# A minibinder for S-adenosylmethionine decarboxylase

The target is S-adenosylmethionine decarboxylase from Bacteroidota.

Target sequence: MYQPGLHLICDCLSEETTQLSDFNACQILLNQLIESEGLSKIGEVYHNFPSGGFTGVVCLTESHISIHTWPEFGRITFDVFLSNYQKVNNQIAHRIYAKLIELFNANVIASHEINR

Starting binder sequence: MLLFDVMREERPILLALNKEERKKYAREIAKKYSPKQREEMAILAPVFVRKDPKMFAEVAEDILNA

Computed backbone of the complex, before any changes:
Amino acid sequence: MYQPGLHLICDCLSEETTQLSDFNACQILLNQLIESEGLSKIGEVYHNFPSGGFTGVVCLTESHISIHTWPEFGRITFDVFLSNYQKVNNQIAHRIYAKLIELFNANVIASHEINR
Amino acid sequence: MLLFDVMREERPILLALNKEERKKYAREIAKKYSPKQREEMAILAPVFVRKDPKMFAEVAEDILNA
Repeated sequence: MYQPGLHLICDCLSEETTQLSDFNACQILLNQLIESEGLSKIGEVYHNFPSGGFTGVVCLTESHISIHTWPEFGRITFDVFLSNYQKVNNQIAHRIYAKLIELFNANVIASHEINR
Repeated sequence: MLLFDVMREERPILLALNKEERKKYAREIAKKYSPKQREEMAILAPVFVRKDPKMFAEVAEDILNA
């Protein structure tokens, strides 16, 4: 029987210009989380834009994490989707979500939780 | 325990120390970590030092050079 995954979706604000402008700290944190939580990374793309901000997408086994920043608006959109195929990963998804909020010292303006 | 969490927990200790004490403390902490981990700690340091970037840049440099 198919078990829905958990998709956490967040729009938030941050004044942390350094973290908003360069993916380096975000990439390190996510790699540390992926390793410590026993997740498997298939690949990733990170890109710093010359105008400021970055895009990051991490491809996991049947799962993903994505983040986009706009320092000119002090804004971040990110989502964490973890499948529940062989084990329940819901608590892991919430821990990743919380660490991203902490990394950016972010204030959430919209948050959605979807089973899919 | 993530390096991120270690650094968060060390922040109150670092804030309570004077400059020379921080230098000694950073060197002792850095002995526990590989050169790669120390590089990661230096990149993460600005996350934890929002109010005193000079002090925490000094700590990051001491960690890298331990």

All structures and outcomes described here are computed predictions, and none has been checked by experiment.

## The binder's helices and the loop at position 50

The first mutant changes binder leucine 44 to aspartate and is predicted to destabilize the complex severely. Leu44, in the binder's third helix, rests against Ala25 and Ile28 of the target. With aspartate there, the binder cannot be placed reliably. The likely cause is that a charged group would have to shed water to lie against nonpolar side chains that offer it no hydrogen bonds. Leu44 stays.

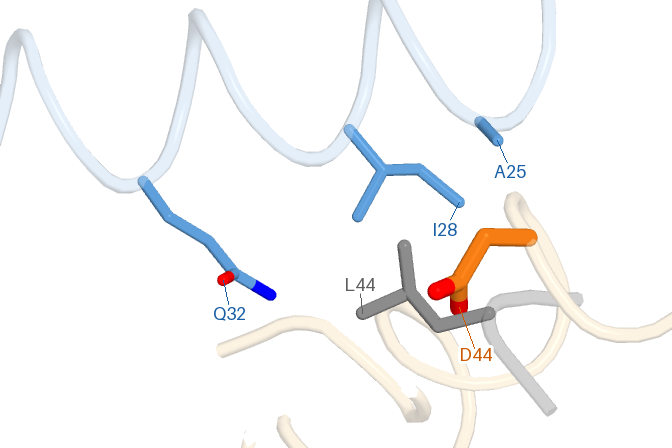
Leucine 44 to aspartate, overlaid on the earlier pose near target Ala25, Ile28 and Gln32, with the old side chain gray, the new one orange and target residues blue. Here and below, any dashes link polar atoms that lie close in one sampled model; only those that persist from model to model count as bonds in the text.

Changing arginine 8 to serine, in the binder's first helix, is predicted to be tolerated, with no clear gain or loss. Arg8 lies against target Glu102 and forms a salt bridge with it, but also sits near the positive charge of target Lys99. Serine only grazes Glu102. Losing an attraction and a repulsion together may roughly balance out. The starting sequence remains the best design so far.

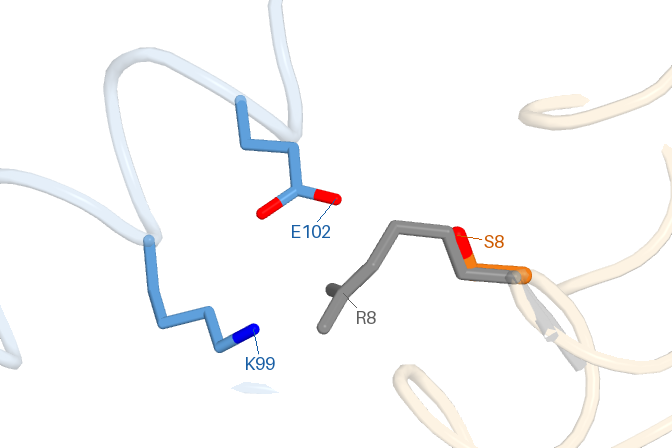
Arginine 8 to serine, beside target Lys99 and Glu102.

The change of proline 46 to isoleucine, in the third helix, is expected to reduce affinity greatly. Pro46 makes only marginal contact with target Gln19, yet the mutant has no dependable bound arrangement. So light a contact does not explain the loss, which may instead involve the shape of the binder's backbone. Proline is kept.

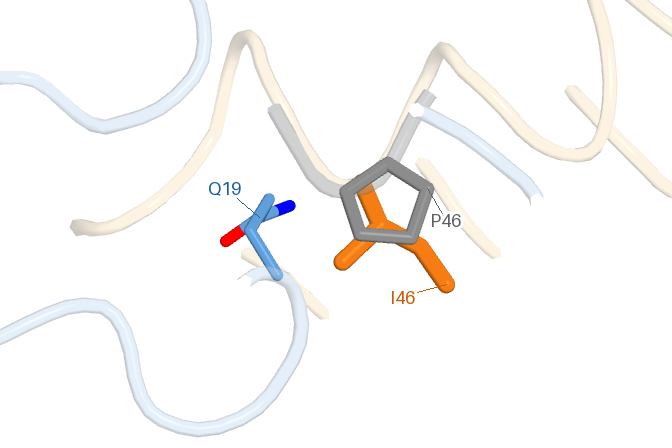
Proline 46 to isoleucine, superimposed on the earlier pose next to target Gln19.

In the loop after that helix, changing arginine 50 to tyrosine is predicted to be damaging. Arg50 lies along target Glu16, pairs with its charge and donates a hydrogen bond to the backbone of target Leu103. The tyrosine mutant's position on the target is uncertain. A neutral, rigid ring probably cannot replace a flexible cation that serves both partners, and arginine is retained.

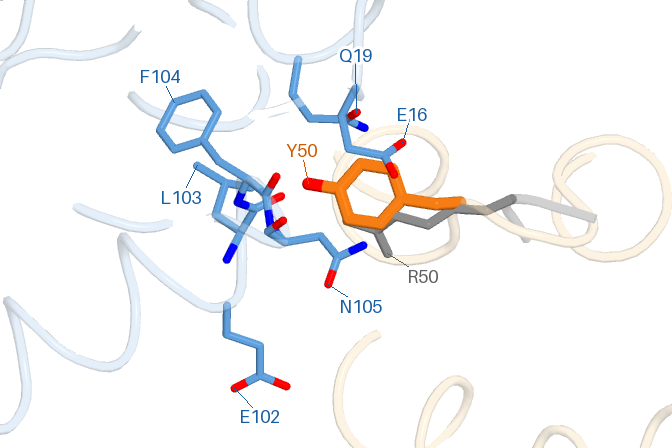
Arginine 50 to tyrosine, overlaid on the earlier pose among target residues including Glu16, Gln19, Glu102 and Leu103.

## The surface around target Ile28

Changing isoleucine 43 to phenylalanine is predicted to destabilize the complex. From the binder's third helix, Ile43 meets Asn24, Ala25 and Ile28 on a target helix. Phenylalanine is also hydrophobic, but it yields no well-defined complex, which suggests that its ring is too large for the space between the helices. The change is set aside.

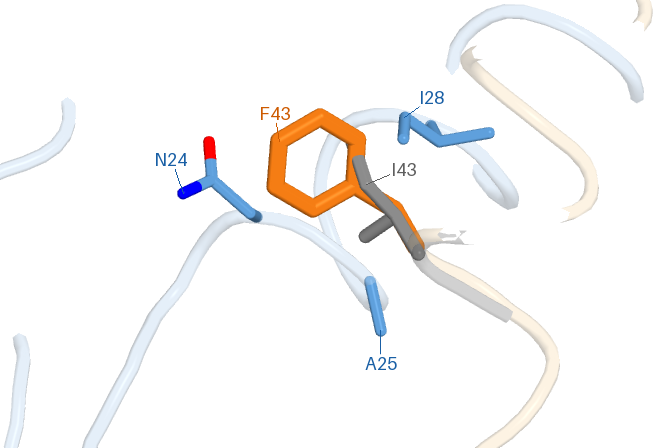
Isoleucine 43 to phenylalanine, facing target Asn24, Ala25 and Ile28.

One turn earlier in the same binder helix, glutamate 40 to tryptophan is expected to reduce affinity. Glu40 leans on target Ile28 and forms a hydrogen bond with target Gln32. With tryptophan, no trustworthy placement emerges. The indole offers more nonpolar surface, but it is bulky and cannot accept a hydrogen bond as a carboxylate does, and either difference could matter. Glu40 remains.

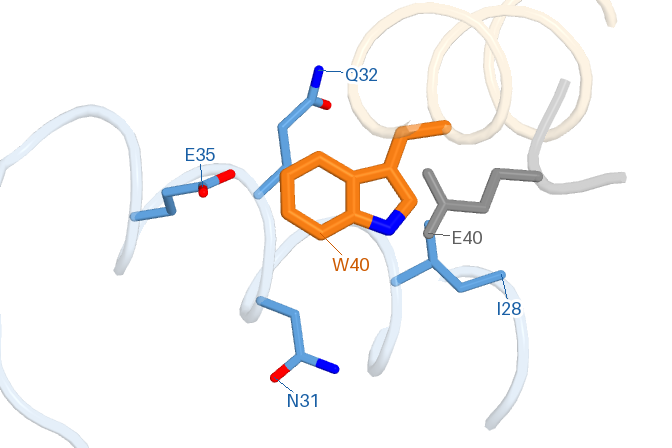
Glutamate 40 to tryptophan, with target Ile28, Asn31, Gln32 and Glu35.

Changing isoleucine 43 to glycine is predicted to be advantageous. Where isoleucine presses against target Asn24, Ala25 and Ile28, glycine scarcely reaches them, so added contact at this position cannot account for the gain. Taken with the phenylalanine mutant, the result suggests that bulk here hinders the seating of the helix, enough to outweigh glycine's usual cost to helical stability. The Gly43 mutant becomes the best design so far, and subsequent changes build on it.

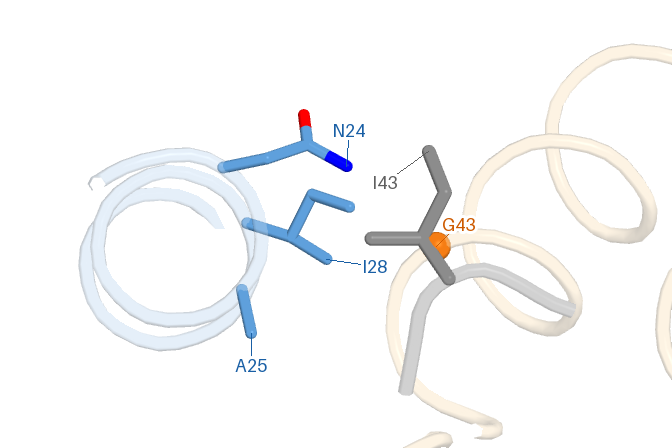
Isoleucine 43 to glycine, opposite target Asn24, Ala25 and Ile28.

## The stretch from target Glu16 to Gln19

The change of binder arginine 50 to glutamate is predicted to be highly damaging. In the best design so far, Arg50 forms its salt bridge with target Glu16 and hydrogen bonds to the target backbone at Glu102 and Leu103. The glutamate mutant has no reliable docking position. A carboxylate would presumably repel Glu16 and could not donate to backbone carbonyls, consistent with a heavier penalty than that of neutral tyrosine. Arg50 is kept.

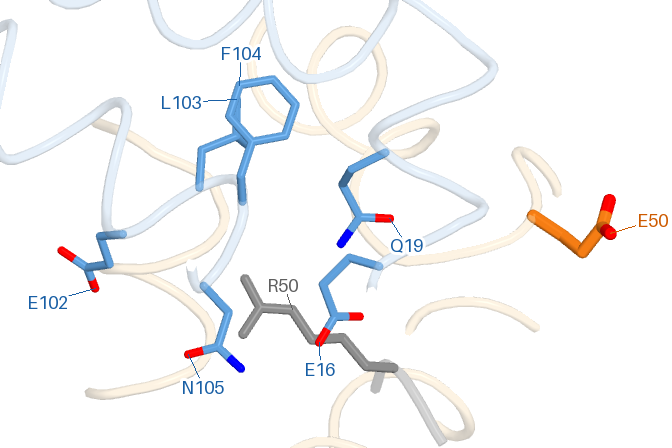
Arginine 50 to glutamate, superimposed on the earlier pose near target Glu16, Gln19 and the segment from Glu102 to Asn105.

Changing proline 46 to histidine is expected to reduce affinity. Pro46 now brushes target Thr18 and Gln19, whereas histidine settles against Thr18. That closer contact brings no net benefit, so the contacts leave the result unexplained. As with isoleucine, the cost may come from giving up proline's constrained geometry. The Gly43 design is carried on unchanged.

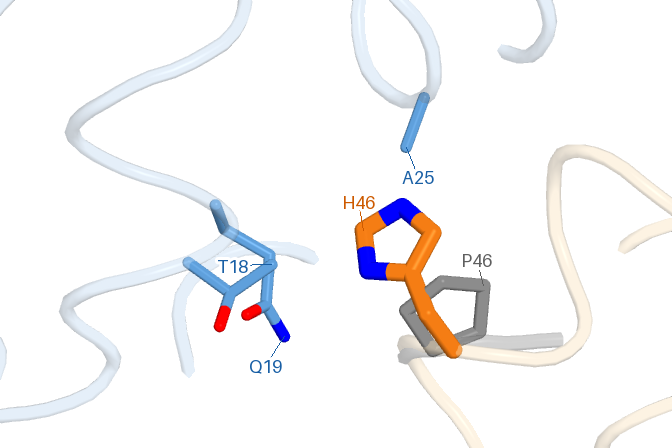
Proline 46 to histidine, with target Thr18, Gln19 and Ala25.

## Along the target helix bearing Gln32

Binder glutamate 40 to valine is predicted to destabilize the complex strongly. Valine keeps the contact with target Ile28 and also touches target Gln32, but its side chain cannot hydrogen-bond. Elsewhere, the binder's backbone hydrogen bond to Gln32 moves from Phe4 to Leu3, hinting at a shift of the N-terminal segment. Since valine and tryptophan differ widely in size and both fare poorly, the polar link to Gln32 seems to be what matters. Glutamate stays.

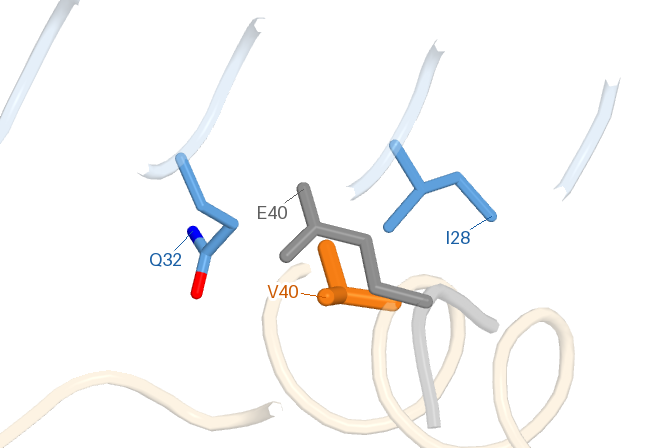
Glutamate 40 to valine, beside target Ile28 and Gln32.

In the binder's N-terminal loop, leucine 2 to asparagine is expected to reduce affinity sharply. Leu2 nestles against target Gln32 and Leu33, and with asparagine the binding mode becomes unclear. The two side chains are of broadly similar size, so the amide's polarity is a plausible cause: it is a poor partner for the hydrocarbon of Leu33. Leucine is retained.

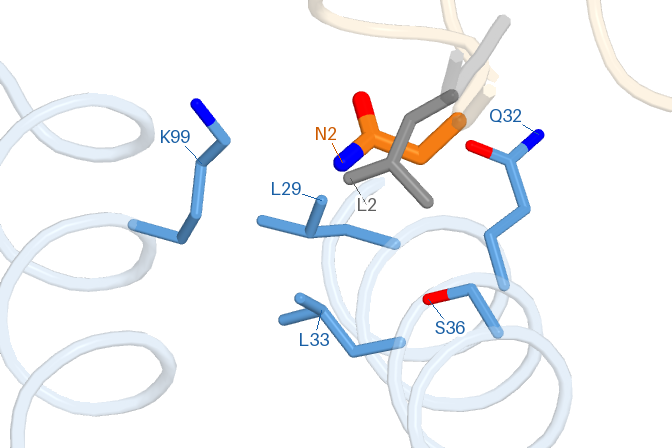
Leucine 2 to asparagine, overlaid on the earlier pose among target Leu29, Gln32, Leu33, Ser36 and Lys99.

Changing glycine 43 to glutamine is predicted to be very damaging. Glycine only skims target Asn24, Ala25 and Ile28, while glutamine makes firm contact with Ile28. Aliphatic, aromatic and polar side chains have now all done less well than glycine, which points to limited room. Setting an amide against Ile28 may add a further cost. Gly43 remains in the best design so far.

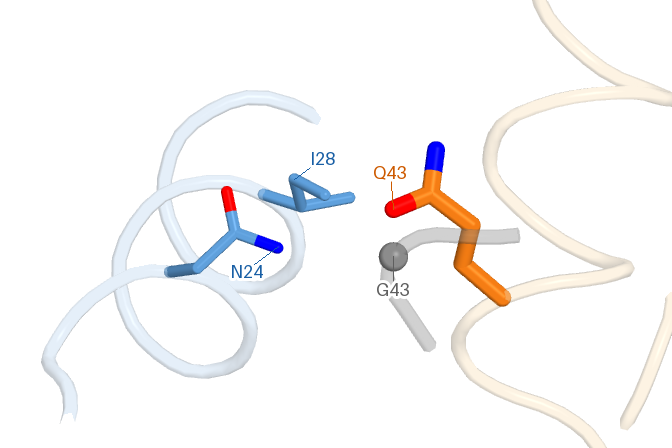
Glycine 43 to glutamine, near target Asn24 and Ile28.

## The binder's fourth helix and N-terminal end

The change of phenylalanine 56 to alanine, in the binder's fourth helix, is predicted to stabilize the complex greatly. Neither residue has any persistent contact with the target. The difference appears elsewhere, as binder Arg50 gains a hydrogen bond to target Gln19. Removing the ring may alter the binder's internal packing and let the Arg50 loop adjust, although the contacts do not establish that mechanism. This mutant, carrying Gly43 and Ala56, becomes the best design so far.

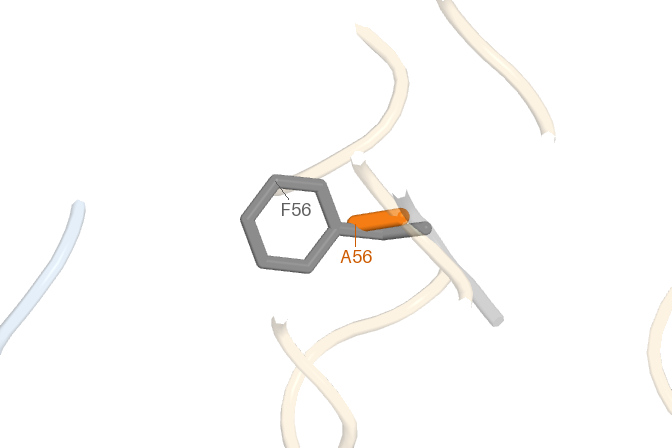
Phenylalanine 56 to alanine, with no target residue near enough to be shown.

Changing leucine 2 to alanine is predicted to destabilize the complex markedly. Leucine reaches both Gln32 and Leu33 of the target, but alanine loses Leu33 and hardly meets Gln32. Read alongside the asparagine mutant, this suggests that the position needs both nonpolar character and sufficient length. Leu2 is kept.

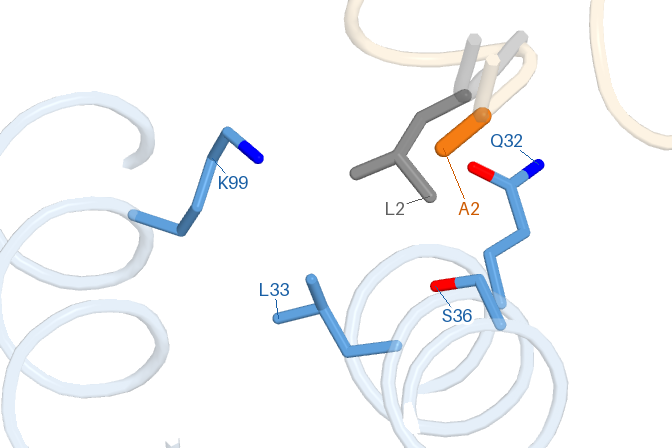
Leucine 2 to alanine, with target Gln32, Leu33, Ser36 and Lys99.

## Beside target Glu102 and Gln19

Binder arginine 8 to histidine is expected to reduce affinity. Arginine's salt bridge to target Glu102 gives way to a faint contact, and its close approach to target Lys99 disappears. The hydrogen bond between binder Arg50 and target Gln19 is also lost. Serine gives up the same salt bridge without penalty, so that distant loss may be the difference. However, the two mutants come from different parent designs, which limits the comparison. Arg8 stays.

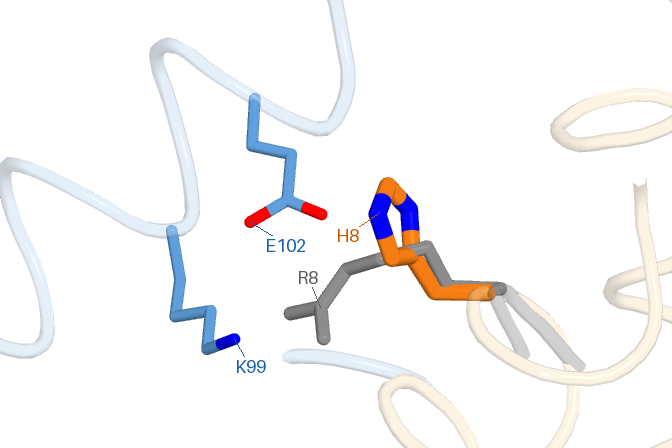
Arginine 8 to histidine, next to target Lys99 and Glu102.

Changing proline 46 to alanine is predicted to be severely damaging. In the best design so far, the backbone of Pro46 forms a hydrogen bond with target Gln19. Alanine preserves that bond, but binder Arg50 loses its own link to Gln19. Small, branched and aromatic replacements all do poorly here, so proline probably acts by setting a local backbone shape that positions its neighbors. The change is not adopted.

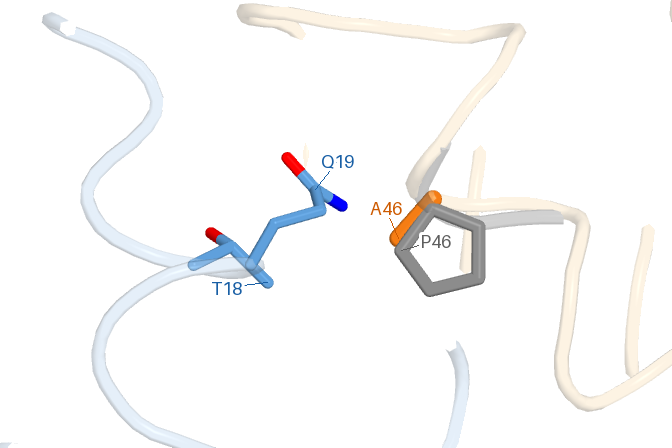
Proline 46 to alanine, beside target Thr18 and Gln19.

## The interface as a whole

The best design overall combines isoleucine 43 to glycine with phenylalanine 56 to alanine. Together these changes are expected to enhance affinity greatly over the starting design, and the interface is predicted with confidence.

Final binder sequence: MLLFDVMREERPILLALNKEERKKYAREIAKKYSPKQREEMAGLAPVFVRKDPKMAAEVAEDILNA

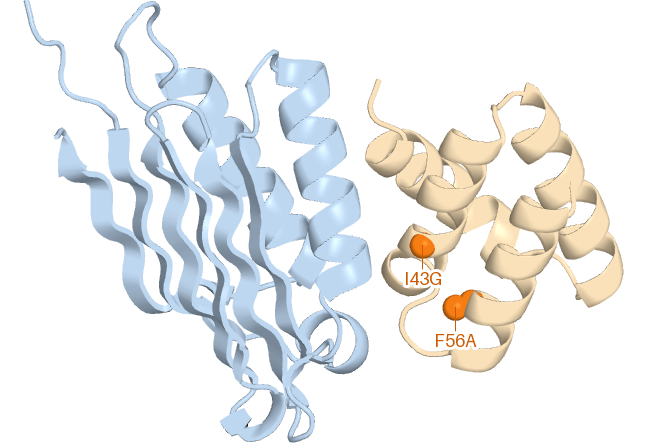
The whole final complex, with the target pale blue, the binder pale orange and the changed positions 43 and 56 marked by orange spheres.

The predictions favor a binder that covers the target's helices with nonpolar side chains. Binder Leu2 meets target Gln32 and Leu33, and binder Leu44 meets target Ala25 and Ile28. A short or polar residue at position 2 and a negative charge at position 44 are best avoided. Binder Phe4 lies against target Leu29, Lys99, Glu102 and Leu103, and binder Val47 against target Gln19 and Leu103, although no mutant tests either position.

Among the binder's polar residues, the predictions favor arginine at position 50, where a long cationic donor reaches target Glu16, Gln19 and the backbone of Glu102 and Leu103. An aromatic or acidic replacement is disfavored there. At position 40, glutamate, with its hydrogen bond to target Gln32, is preferred to valine or tryptophan. Binder Asp5 and Arg8 add salt bridges to target Lys99 and Glu102, respectively, though Asp5 is untested and the need for Arg8 depends on the replacement or its setting.

For the binder's shape, the predictions favor proline at position 46, glycine over larger residues at position 43, and alanine over phenylalanine at position 56, away from the target. Adding bulk at positions 43 or 46 is best avoided, even when it creates a closer contact.